# Replacements in an antibody Fv against the Ruminococcus conserved domain protein

The target was the conserved domain protein from an unclassified Ruminococcus.

Target sequence: MGDAMKFLIGMTSITYAMRAQELLTAKKIRCQVVSTPKNVGSGCGYSLSVSGDPNEVKRLLSENGIKYKEVYL

Starting design, heavy and light chains: VH: EVQLVESGGGLVQPGRSLTLSCGASGFTSSDDVMHWVRQAPGKGLEWVSGIEGDRSSIGYADSVKGRFIISRDNAKNSLYLHMRSLTAEDTALYYCAKLNDDVDDDGHYRIYWGQGTLVTVSS VL: QSVLTQPPSVSAAPGQKVAISCSGSTSKPNALFVSWYQQFPGTAPKLLLYDADKRPSGIPDRFSGSKSGTSATLGITGLQTGDEAVYFCSTLGSSITRLLFGGGTKLTVL

Co-folded model of the target and the binder:
Amino acid sequence: MGDAMKFLIGMTSITYAMRAQELLTAKKIRCQVVSTPKNVGSGCGYSLSVSGDPNEVKRLLSENGIKYKEVYL
Amino acid sequence: EVQLVESGGGLVQPGRSLTLSCGASGFTSSDDVMHWVRQAPGKGLEWVSGIEGDRSSIGYADSVKGRFIISRDNAKNSLYLHMRSLTAEDTALYYCAKLNDDVDDDGHYRIYWGQGTLVTVSS
Amino acid sequence: QSVLTQPPSVSAAPGQKVAISCSGSTSKPNALFVSWYQQFPGTAPKLLLYDADKRPSGIPDRFSGSKSGTSATLGITGLQTGDEAVYFCSTLGSSITRLLFGGGTKLTVL
């Protein structure tokens, strides 16, 4: 496994955030749905907090049709 | 504006079957989760069943598992609840509910409700 | 069992204020995204608050909300006799195919 980074993924909605959490948990990737911190991106909405490889996570979400906005490193 | 219209309720005898329908308009997203929620006379809201837009995941309350089947037809924007082995405890107003997660402002979800269709199970 | 717990009833005089608690059962941090509904007899539930403290258009600011941990609170100030209703909290379950409801709180304005 590559380096584990902690990062946020801005999600388009709470339901996509929860779908992402279910997928990544099934893949043994530690993650948690959070409210987007005020000082991150637009400062509103929902994000997924993830410990893992950002490129692998983006690929998994895209391959499974899970919409997201952007990754905050 | 989401509009939900339930139909198919009525008076049925215990042990019989009934199918409820819900027509949805004002949205076309296949991503939205839809639910049946019921309210017995003088009681609170009880979640009955929910189904993903792509039908990949379905949930049932323990009280209806094995007796009720939820389904949806996205081409017709319709939600169904097939109820079997009805008992007096199933007497309730049945609401169709849609969990709308379209991004209005900040990606929050809302639940849109129909007006309900009454099911009475009585001899 | 007890997934969302509300007091069964509250009462106060016109002009006063009440708080209605909703205690969550979710073990996931930040997963308690509570909505509050007002229901008058014979009508469908009406959304008062979403995401714990946000008001949709048309809801007066005397309805307010807060959250802490796995708990949420609906506050109503300047009580009116027209506020007599049942108030429900709701949240998403462990899966988006499952909704959770509180048992409802009957508000009496005396």

Every structure and every binding outcome below was computed, and none was measured. Residues are numbered sequentially along each chain.

Variant 1. Two replacements were made in the starting design: heavy p.Asp31Asn in CDR-H1 and light p.Pro29Ile in CDR-L1. Heavy Asp31 had no lasting contact with the target, whereas light Pro29 made a backbone hydrogen bond to target Gln32. Bearing both substitutions, the binder was predicted to bind the target with about unchanged strength, and the starting design remained the best design so far. Heavy Asn31 gained a backbone hydrogen bond to target Arg19, while light Ile29 lost the one to Gln32. This apparent exchange of one hydrogen bond for another may explain the small net effect.

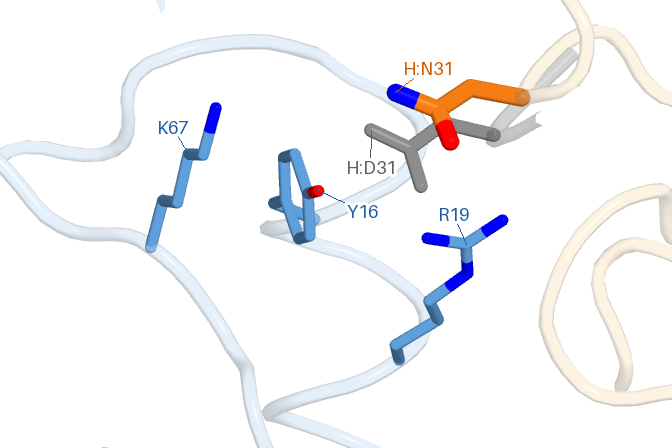
Close-up of heavy p.Asp31Asn, with the old side chain in gray, the new one in orange and target residues Tyr16, Arg19 and Lys67 in blue. The close-ups each come from a single predicted structure, whose polar contacts are dashed; the discussion ignores those that don't recur across predictions.

Variant 2. Heavy p.Leu99Lys and heavy p.Tyr109Gln were introduced together in CDR-H3. Leu99 had no lasting target contact; Tyr109 packed against target Ile14, a helix residue. With the pair introduced into the best design so far, binding was predicted to be weakened, and the starting design was kept. The new contacts could not be modelled reliably. Glutamine lacks the aromatic ring that tyrosine offered to nonpolar Ile14, which may have contributed, but the two effects were not separated.

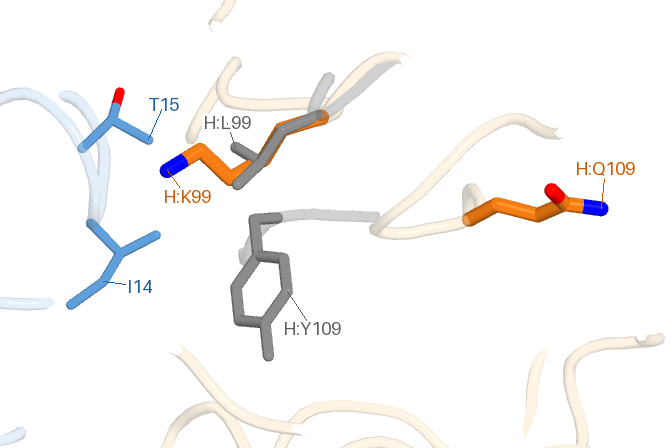
Close-up of heavy p.Tyr109Gln and p.Leu99Lys, laid onto the earlier design's pose, with target residues Ile14 and Thr15.

Variant 3. Heavy p.Leu99Met and heavy p.Gly107Glu were combined, again in CDR-H3. Leu99 was free of steady contact, and Gly107 lay lightly against target Thr12, Ser13, Ile14 and Tyr46. For this variant, the predicted target affinity was lower than that of the best design so far, which stayed as it was. The model gave no dependable placement for either new side chain. Glutamate brings bulk and charge to a spot where glycine had no side chain, a plausible cause, although Met99 was not tested apart from it.

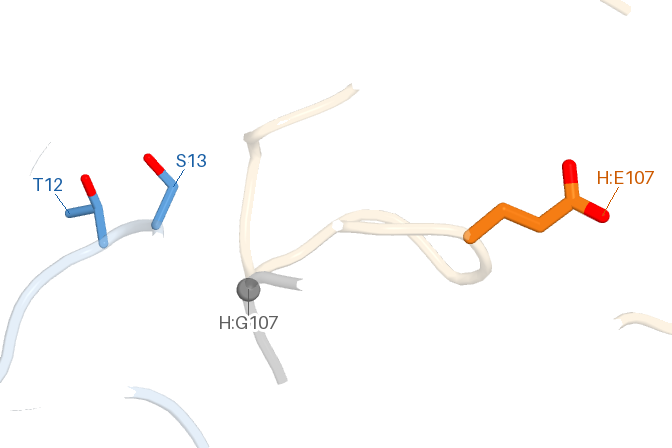
Close-up of heavy p.Gly107Glu, laid onto the earlier design's pose, with target residues Thr12 and Ser13.

Variant 4. Heavy p.Tyr109Asn was made alone. Tyr109, in CDR-H3, packed on target Ile14. The replacement was predicted to be unfavorable for binding, and the starting design was retained. Where Asn109 would sit against the target remained uncertain in the model. Asparagine is smaller and more polar than tyrosine and has no ring, so the probable loss was nonpolar packing on Ile14.

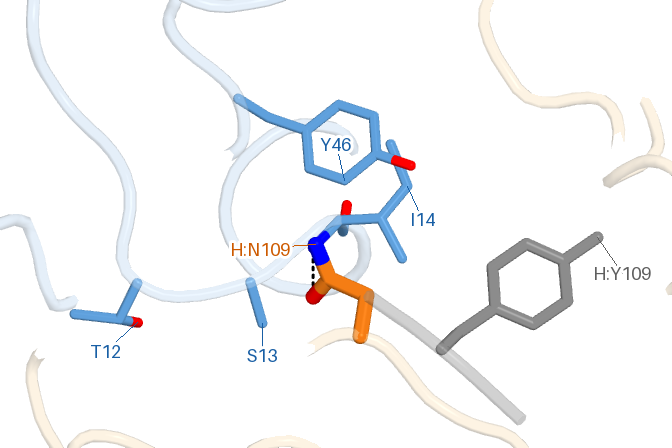
Close-up of heavy p.Tyr109Asn, with target residues Thr12, Ser13, Ile14 and Tyr46.

Variant 5. Heavy p.Gly107Asn was also a single replacement. Gly107 made only light contact with target Thr12, Ser13, Ile14 and Tyr46. The variant was computed to be likely a poorer binder than the best design so far, and it was not carried forward. Its contacts could not be assigned with confidence. As asparagine carries no net charge, added size next to the target seems a sufficient explanation.

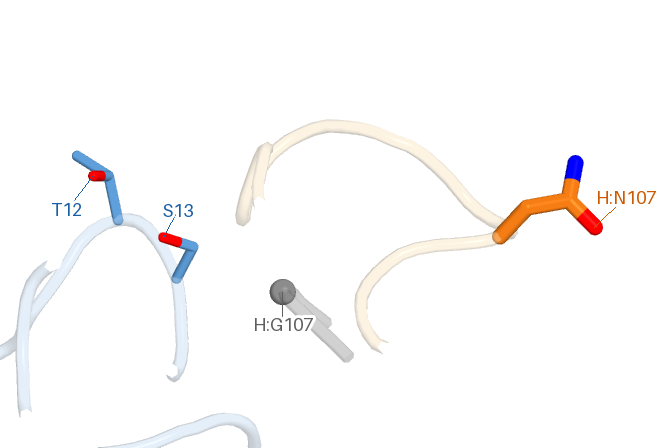
Close-up of heavy p.Gly107Asn, laid onto the earlier design's pose, with target residues Thr12 and Ser13.

Variant 6. Light p.Ile96Val was made alone in CDR-L3. Ile96 packed on target Thr15, Met18 and Arg19, all in a helix. Bearing this substitution, the binder was predicted to bind the target more strongly, and it became the best design so far. The modelled pose shifted: Val96 packed on Ile14 and Thr15, heavy Asp101 and Val103 formed backbone-to-backbone hydrogen bonds with Ile14 and Thr12, and Val103 also packed on Ser13. Valine is slightly smaller than isoleucine, which may have let the chains settle closer to this segment.

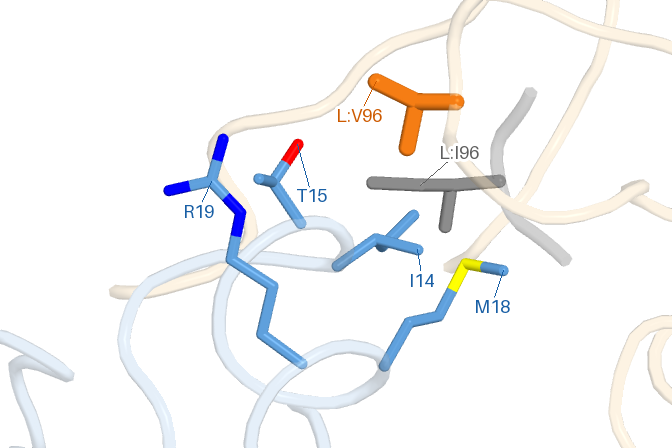
Close-up of light p.Ile96Val, with target residues Ile14, Thr15, Met18 and Arg19.

Variant 7. Heavy p.Tyr109Val was combined with light p.Asn30Asp and light p.Leu32Met in CDR-L1. In the shifted pose, Tyr109 packed on target Ile14 and Tyr46 and made a backbone hydrogen bond to Tyr46. Light Asn30 touched Gln21 only lightly, and light Leu32 packed on Val33, Val34 and Tyr46. With the three introduced into the best design so far, binding was predicted to be greatly weakened, and variant 6 was kept. No reliable contacts were modelled for the new residues. Valine's lack of an aromatic ring may have contributed, but the trio hides each share.

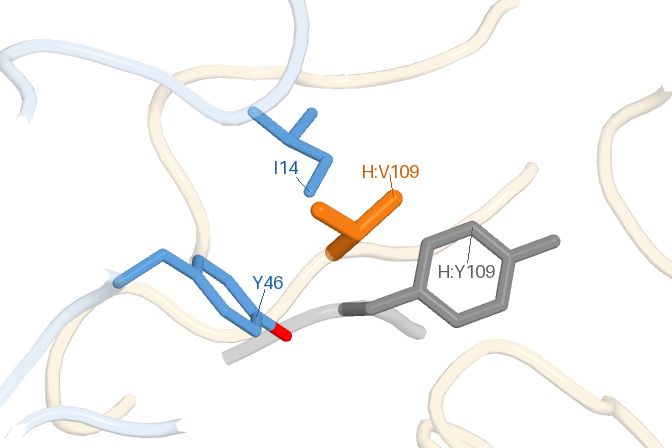
Close-up of heavy p.Tyr109Val, with target residues Ile14 and Tyr46.

Variant 8. Heavy p.Asn100Gln and heavy p.Val103Pro were placed in CDR-H3. Asn100 grazed target Ile14; Val103 made a backbone-to-backbone hydrogen bond with Thr12 and packed on Ser13, Ile14 and Tyr46. The predicted target affinity was lower than that of the best design so far, which was unchanged. The pose moved, and neither new residue kept a steady contact. Heavy Asp101 lost its hydrogen bonds to the backbone of Ile14 and Thr15, gaining one to Ser13. Proline's rigidity may have reshaped the loop, though Gln100 was present too.

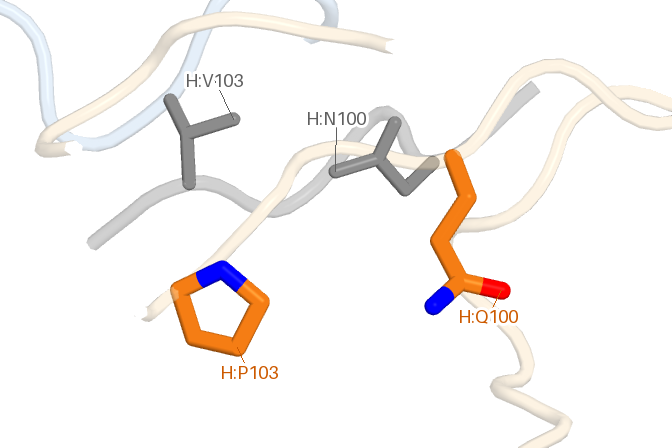
Close-up of heavy p.Val103Pro and p.Asn100Gln, with the old binder laid onto the new pose and no target residue close enough to be drawn.

Variant 9. Light p.Leu92Met was made alone in CDR-L3, where Leu92 packed on target Met18. It was predicted to be strongly unfavorable for binding, and variant 6 remained the best design so far. The model did not settle on trustworthy contacts for Met92. Both side chains are nonpolar, so polarity does not explain the result; methionine's longer, more flexible chain may have fitted less well.

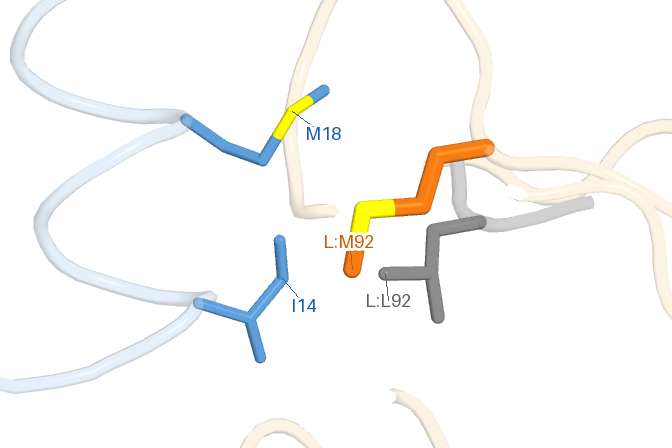
Close-up of light p.Leu92Met, with target residues Ile14 and Met18.

Variant 10. Three light-chain replacements were combined: p.Leu32Pro and p.Phe33Leu in CDR-L1, and p.Val96Ala in CDR-L3. Leu32 packed on target Val33, Val34 and Tyr46; Phe33 on Ile14, Met18, Val33 and Tyr46; and Val96 on Ile14 and Thr15. The variant was computed to be likely a poorer binder than the best design so far and was set aside. Pro32 made only slight contact, Leu33 kept Val33 and Tyr46 but lost the helix residues, and Ala96 packed on Met18 alone. Smaller nonpolar side chains probably covered less of the target, with no single replacement identifiable as the cause.

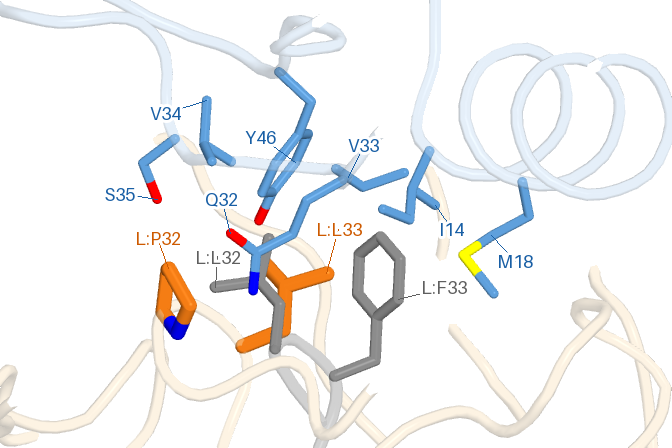
Close-up of light p.Phe33Leu and p.Leu32Pro, with target residues Ile14, Met18, Gln32, Val33, Val34, Ser35 and Tyr46.

Variant 11. Heavy p.Val103Glu was made alone. Val103 held its backbone-to-backbone hydrogen bond with target Thr12 and packed on Ser13, Ile14 and Tyr46. Bearing this substitution, the binder was predicted to bind the target less strongly, and variant 6 was kept. Glu103 had no steady target contact, and heavy Asp104 lost a salt bridge with target Lys69. The likely cost was the loss of valine's contacts, which glutamate did not replace.

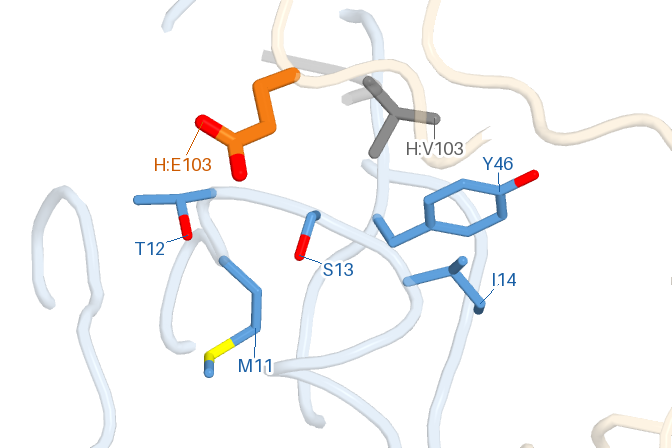
Close-up of heavy p.Val103Glu, with target residues Met11, Thr12, Ser13, Ile14 and Tyr46.

Variant 12. Heavy p.Ser57Arg in CDR-H2 was paired with light p.Leu32Ile in CDR-L1. Ser57 had no lasting contact, while Leu32 packed on target Val33, Val34 and Tyr46. With both introduced into the best design so far, binding was predicted to be improved, and the pair was carried forward. Ile32 kept the same three partners. Arg57 formed a salt bridge with target Glu22 and packed on Arg19, despite the like charge there, and heavy Ser56 gained a hydrogen bond to Arg19. Charge pairing with Glu22 may have helped, but the two replacements were not tested separately.

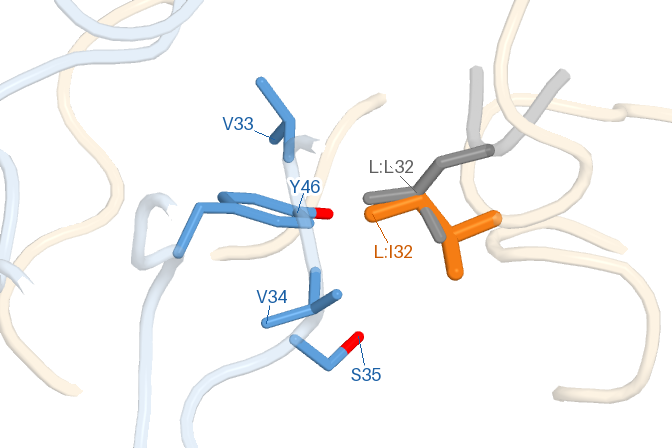
Close-up of light p.Leu32Ile, with target residues Val33, Val34, Ser35 and Tyr46.

Variant 13. Heavy p.Asp102Tyr was made alone in CDR-H3, where Asp102 only grazed target Thr12. The predicted target affinity was similar to that of the best design so far, which remained variant 12. Tyr102 had no steady target contact. Heavy Val103 no longer packed on Ile14, and the heavy Asp104 salt bridge with Lys69 disappeared. Since Asp102 had contributed little, there was probably little to lose at the position itself.

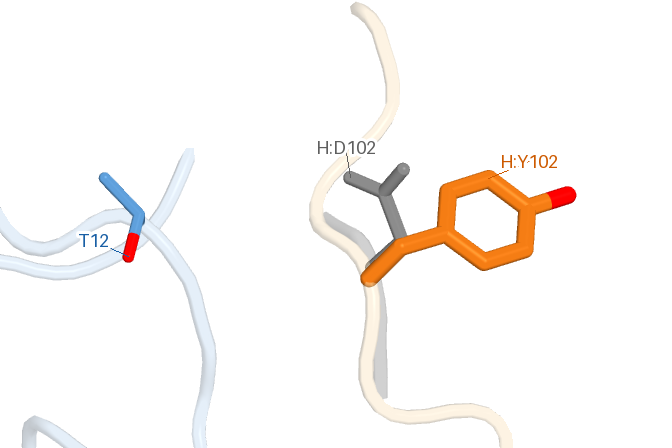
Close-up of heavy p.Asp102Tyr, with target residue Thr12.

Variant 14. Three heavy-chain replacements were combined: p.Arg57Asn in CDR-H2, and p.Asp101His and p.His108Pro in CDR-H3. Arg57 bridged target Glu22 and packed on Arg19. Asp101 packed on Thr15 and hydrogen-bonded to Ile14 and Thr15, while His108 sat lightly against Tyr46. Together they were predicted to be strongly unfavorable for binding, and variant 12 was retained. Asn57 had no steady contact, His101 only grazed Ser13, and Pro108 still touched Tyr46 lightly. The lost salt bridge and hydrogen bonds are a likely explanation, though their shares are unknown.

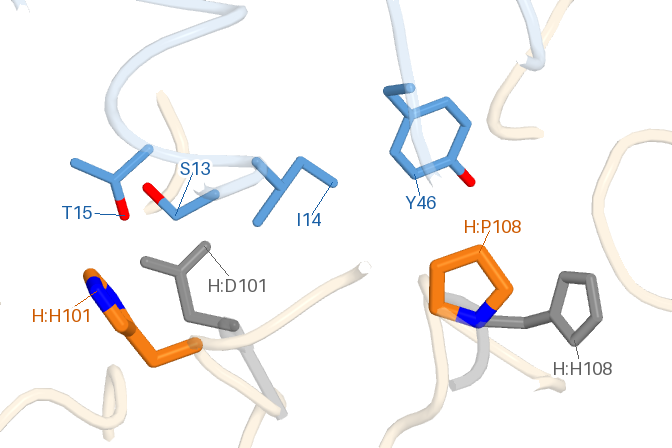
Close-up of heavy p.Asp101His and p.His108Pro, with target residues Ser13, Ile14, Thr15 and Tyr46.

Variant 15. Heavy p.Val103Glu was tried again, now with light p.Asn30Lys in CDR-L1 and light p.Asp51Gly in CDR-L2. In this background Val103 packed on target Ile14 and Tyr46 but no longer bonded to Thr12. Light Asn30 grazed Val33, and light Asp51 hydrogen-bonded to Tyr46. The variant was computed to be likely a better binder than the best design so far, and all three replacements were carried forward. Glu103 and Gly51 had no steady contact, and Lys30 lay lightly against Gln21, Gln32 and Val33. Heavy Asp106 gained a backbone-to-backbone hydrogen bond with Gly45, and heavy His108 one to Ser35. These gains may have outweighed the losses, but the contacts do not show which replacement mattered.

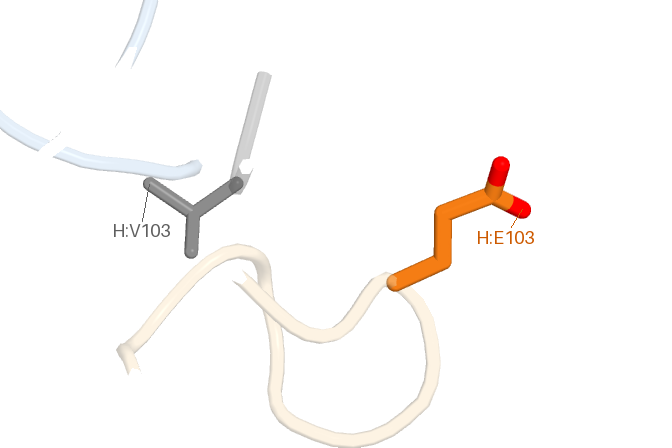
Close-up of heavy p.Val103Glu, with the old binder laid onto the new pose and no target residue close enough to be drawn.

Variant 16. Heavy p.Gly107Thr was paired with light p.Ser94Gly in CDR-L3. Gly107 lay lightly against target Gly45 and Tyr46, and Ser94 against Met18. Bearing both, the binder was predicted to bind the target much less strongly, and variant 15 was kept. Thr107 still grazed Tyr46 and Gly94 still grazed Met18, but the backbone hydrogen bond between heavy Asp106 and Gly45 was lost. Threonine's added bulk may have disturbed the loop beside it, although Gly94 cannot be excluded.

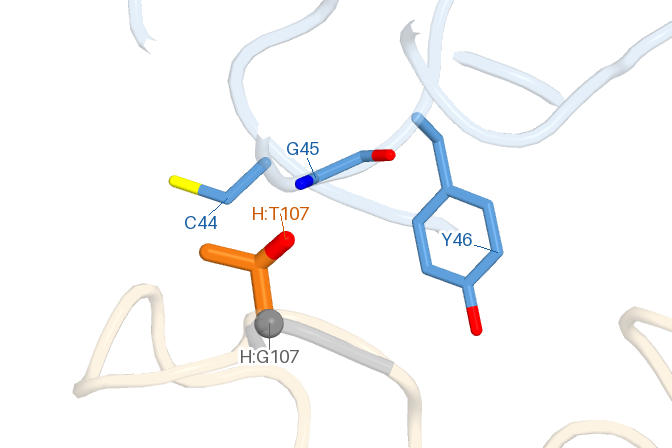
Close-up of heavy p.Gly107Thr, with target residues Cys44, Gly45 and Tyr46.

Variant 17. Heavy p.Asp54Ser in CDR-H2 was combined with light p.Phe33Ile and light p.Ser94Trp. Asp54 formed a salt bridge with target Arg19, Phe33 packed on Ile14, Met18 and Val33, and Ser94 grazed Met18. With the three introduced into the best design so far, binding was predicted to be markedly weakened, and variant 15 stood. The pose shifted. Ser54 had no steady contact, Ile33 only grazed Tyr46, Trp94 touched Met18 and Glu22 lightly, and the heavy Glu52 salt bridge with Arg19 was also lost. Reduced charge pairing at Arg19 and the missing aromatic ring are both plausible causes.

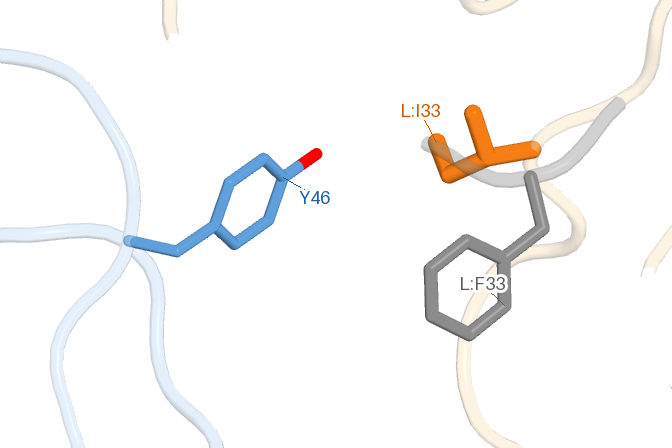
Close-up of light p.Phe33Ile, with the old binder laid onto the new pose and target residue Tyr46.

Variant 18. Heavy p.Arg57Lys, heavy p.Tyr109Trp and light p.Val96Thr were combined. Arg57 bridged target Glu22 and packed on Arg19; Tyr109 packed on Ile14 and Tyr46 with a backbone hydrogen bond to Tyr46; Val96 packed on Ile14, Thr15 and Met18. The predicted target affinity was much lower than that of the best design so far, which stayed unchanged. Lys57 kept the Glu22 salt bridge but not the packing on Arg19. Trp109 kept its packing but lost the backbone bond, and Thr96 reached only Ile14. Tryptophan's larger size and threonine's polarity may both have suited the site poorly, but neither was isolated.

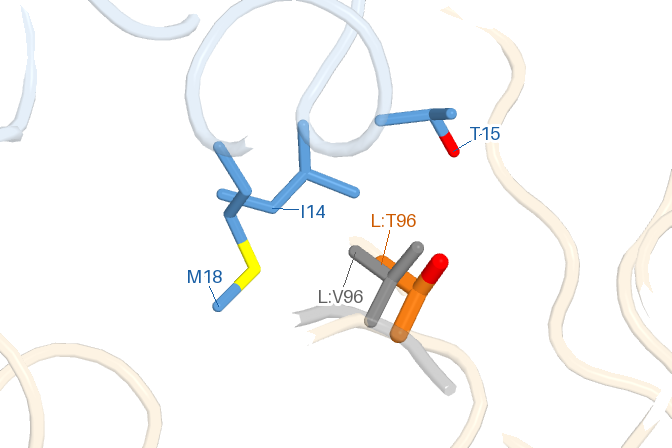
Close-up of light p.Val96Thr, with target residues Ile14, Thr15 and Met18.

Variant 15 was therefore the best design overall, with predicted binding far stronger than that of the starting design. It carries heavy p.Ser57Arg and p.Val103Glu, and light p.Asn30Lys, p.Leu32Ile, p.Asp51Gly and p.Ile96Val.

Final design, heavy and light chains: VH: EVQLVESGGGLVQPGRSLTLSCGASGFTSSDDVMHWVRQAPGKGLEWVSGIEGDRSRIGYADSVKGRFIISRDNAKNSLYLHMRSLTAEDTALYYCAKLNDDEDDDGHYRIYWGQGTLVTVSS VL: QSVLTQPPSVSAAPGQKVAISCSGSTSKPKAIFVSWYQQFPGTAPKLLLYGADKRPSGIPDRFSGSKSGTSATLGITGLQTGDEAVYFCSTLGSSVTRLLFGGGTKLTVL

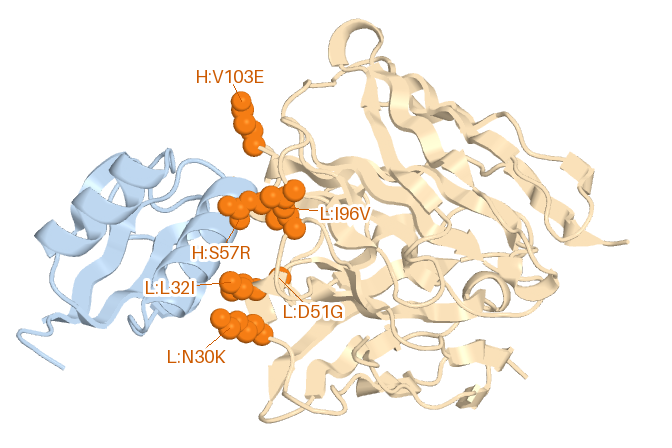
The whole final complex, with the target in pale blue, the binder in pale orange and the side chains that differ from the start as orange spheres.

What this target wants from a binder, as far as the predictions go, is a nonpolar core framed by matched charges. For target Ile14 and Tyr46, they favor tyrosine at heavy 109: asparagine alone was poorer, and glutamine, valine and tryptophan appeared only in poorer combinations. Glycine is favored at heavy 107, where asparagine alone was poorer and glutamate and threonine fell in losing groups.

On the light chain, leucine at 92 is favored over methionine, and valine at 96 over isoleucine. Phenylalanine at 33 and leucine or isoleucine at 32 also look suitable, though the alternatives were tested only in combination.

Around target Arg19, acidic heavy Glu52 and Asp54 are worth keeping, as is heavy Arg57 facing Glu22. Heavy Asp101, which hydrogen-bonds near Ile14, also merits caution. The evidence for these charged positions is joint or indirect. Heavy 103 depends on its background: glutamate was unfavorable alone but belonged to a later favorable trio. Heavy 102 appears tolerant. The predictions advise against bulk at heavy 107, loss of the ring at heavy 109, and removal of the charges facing Arg19 and Glu22.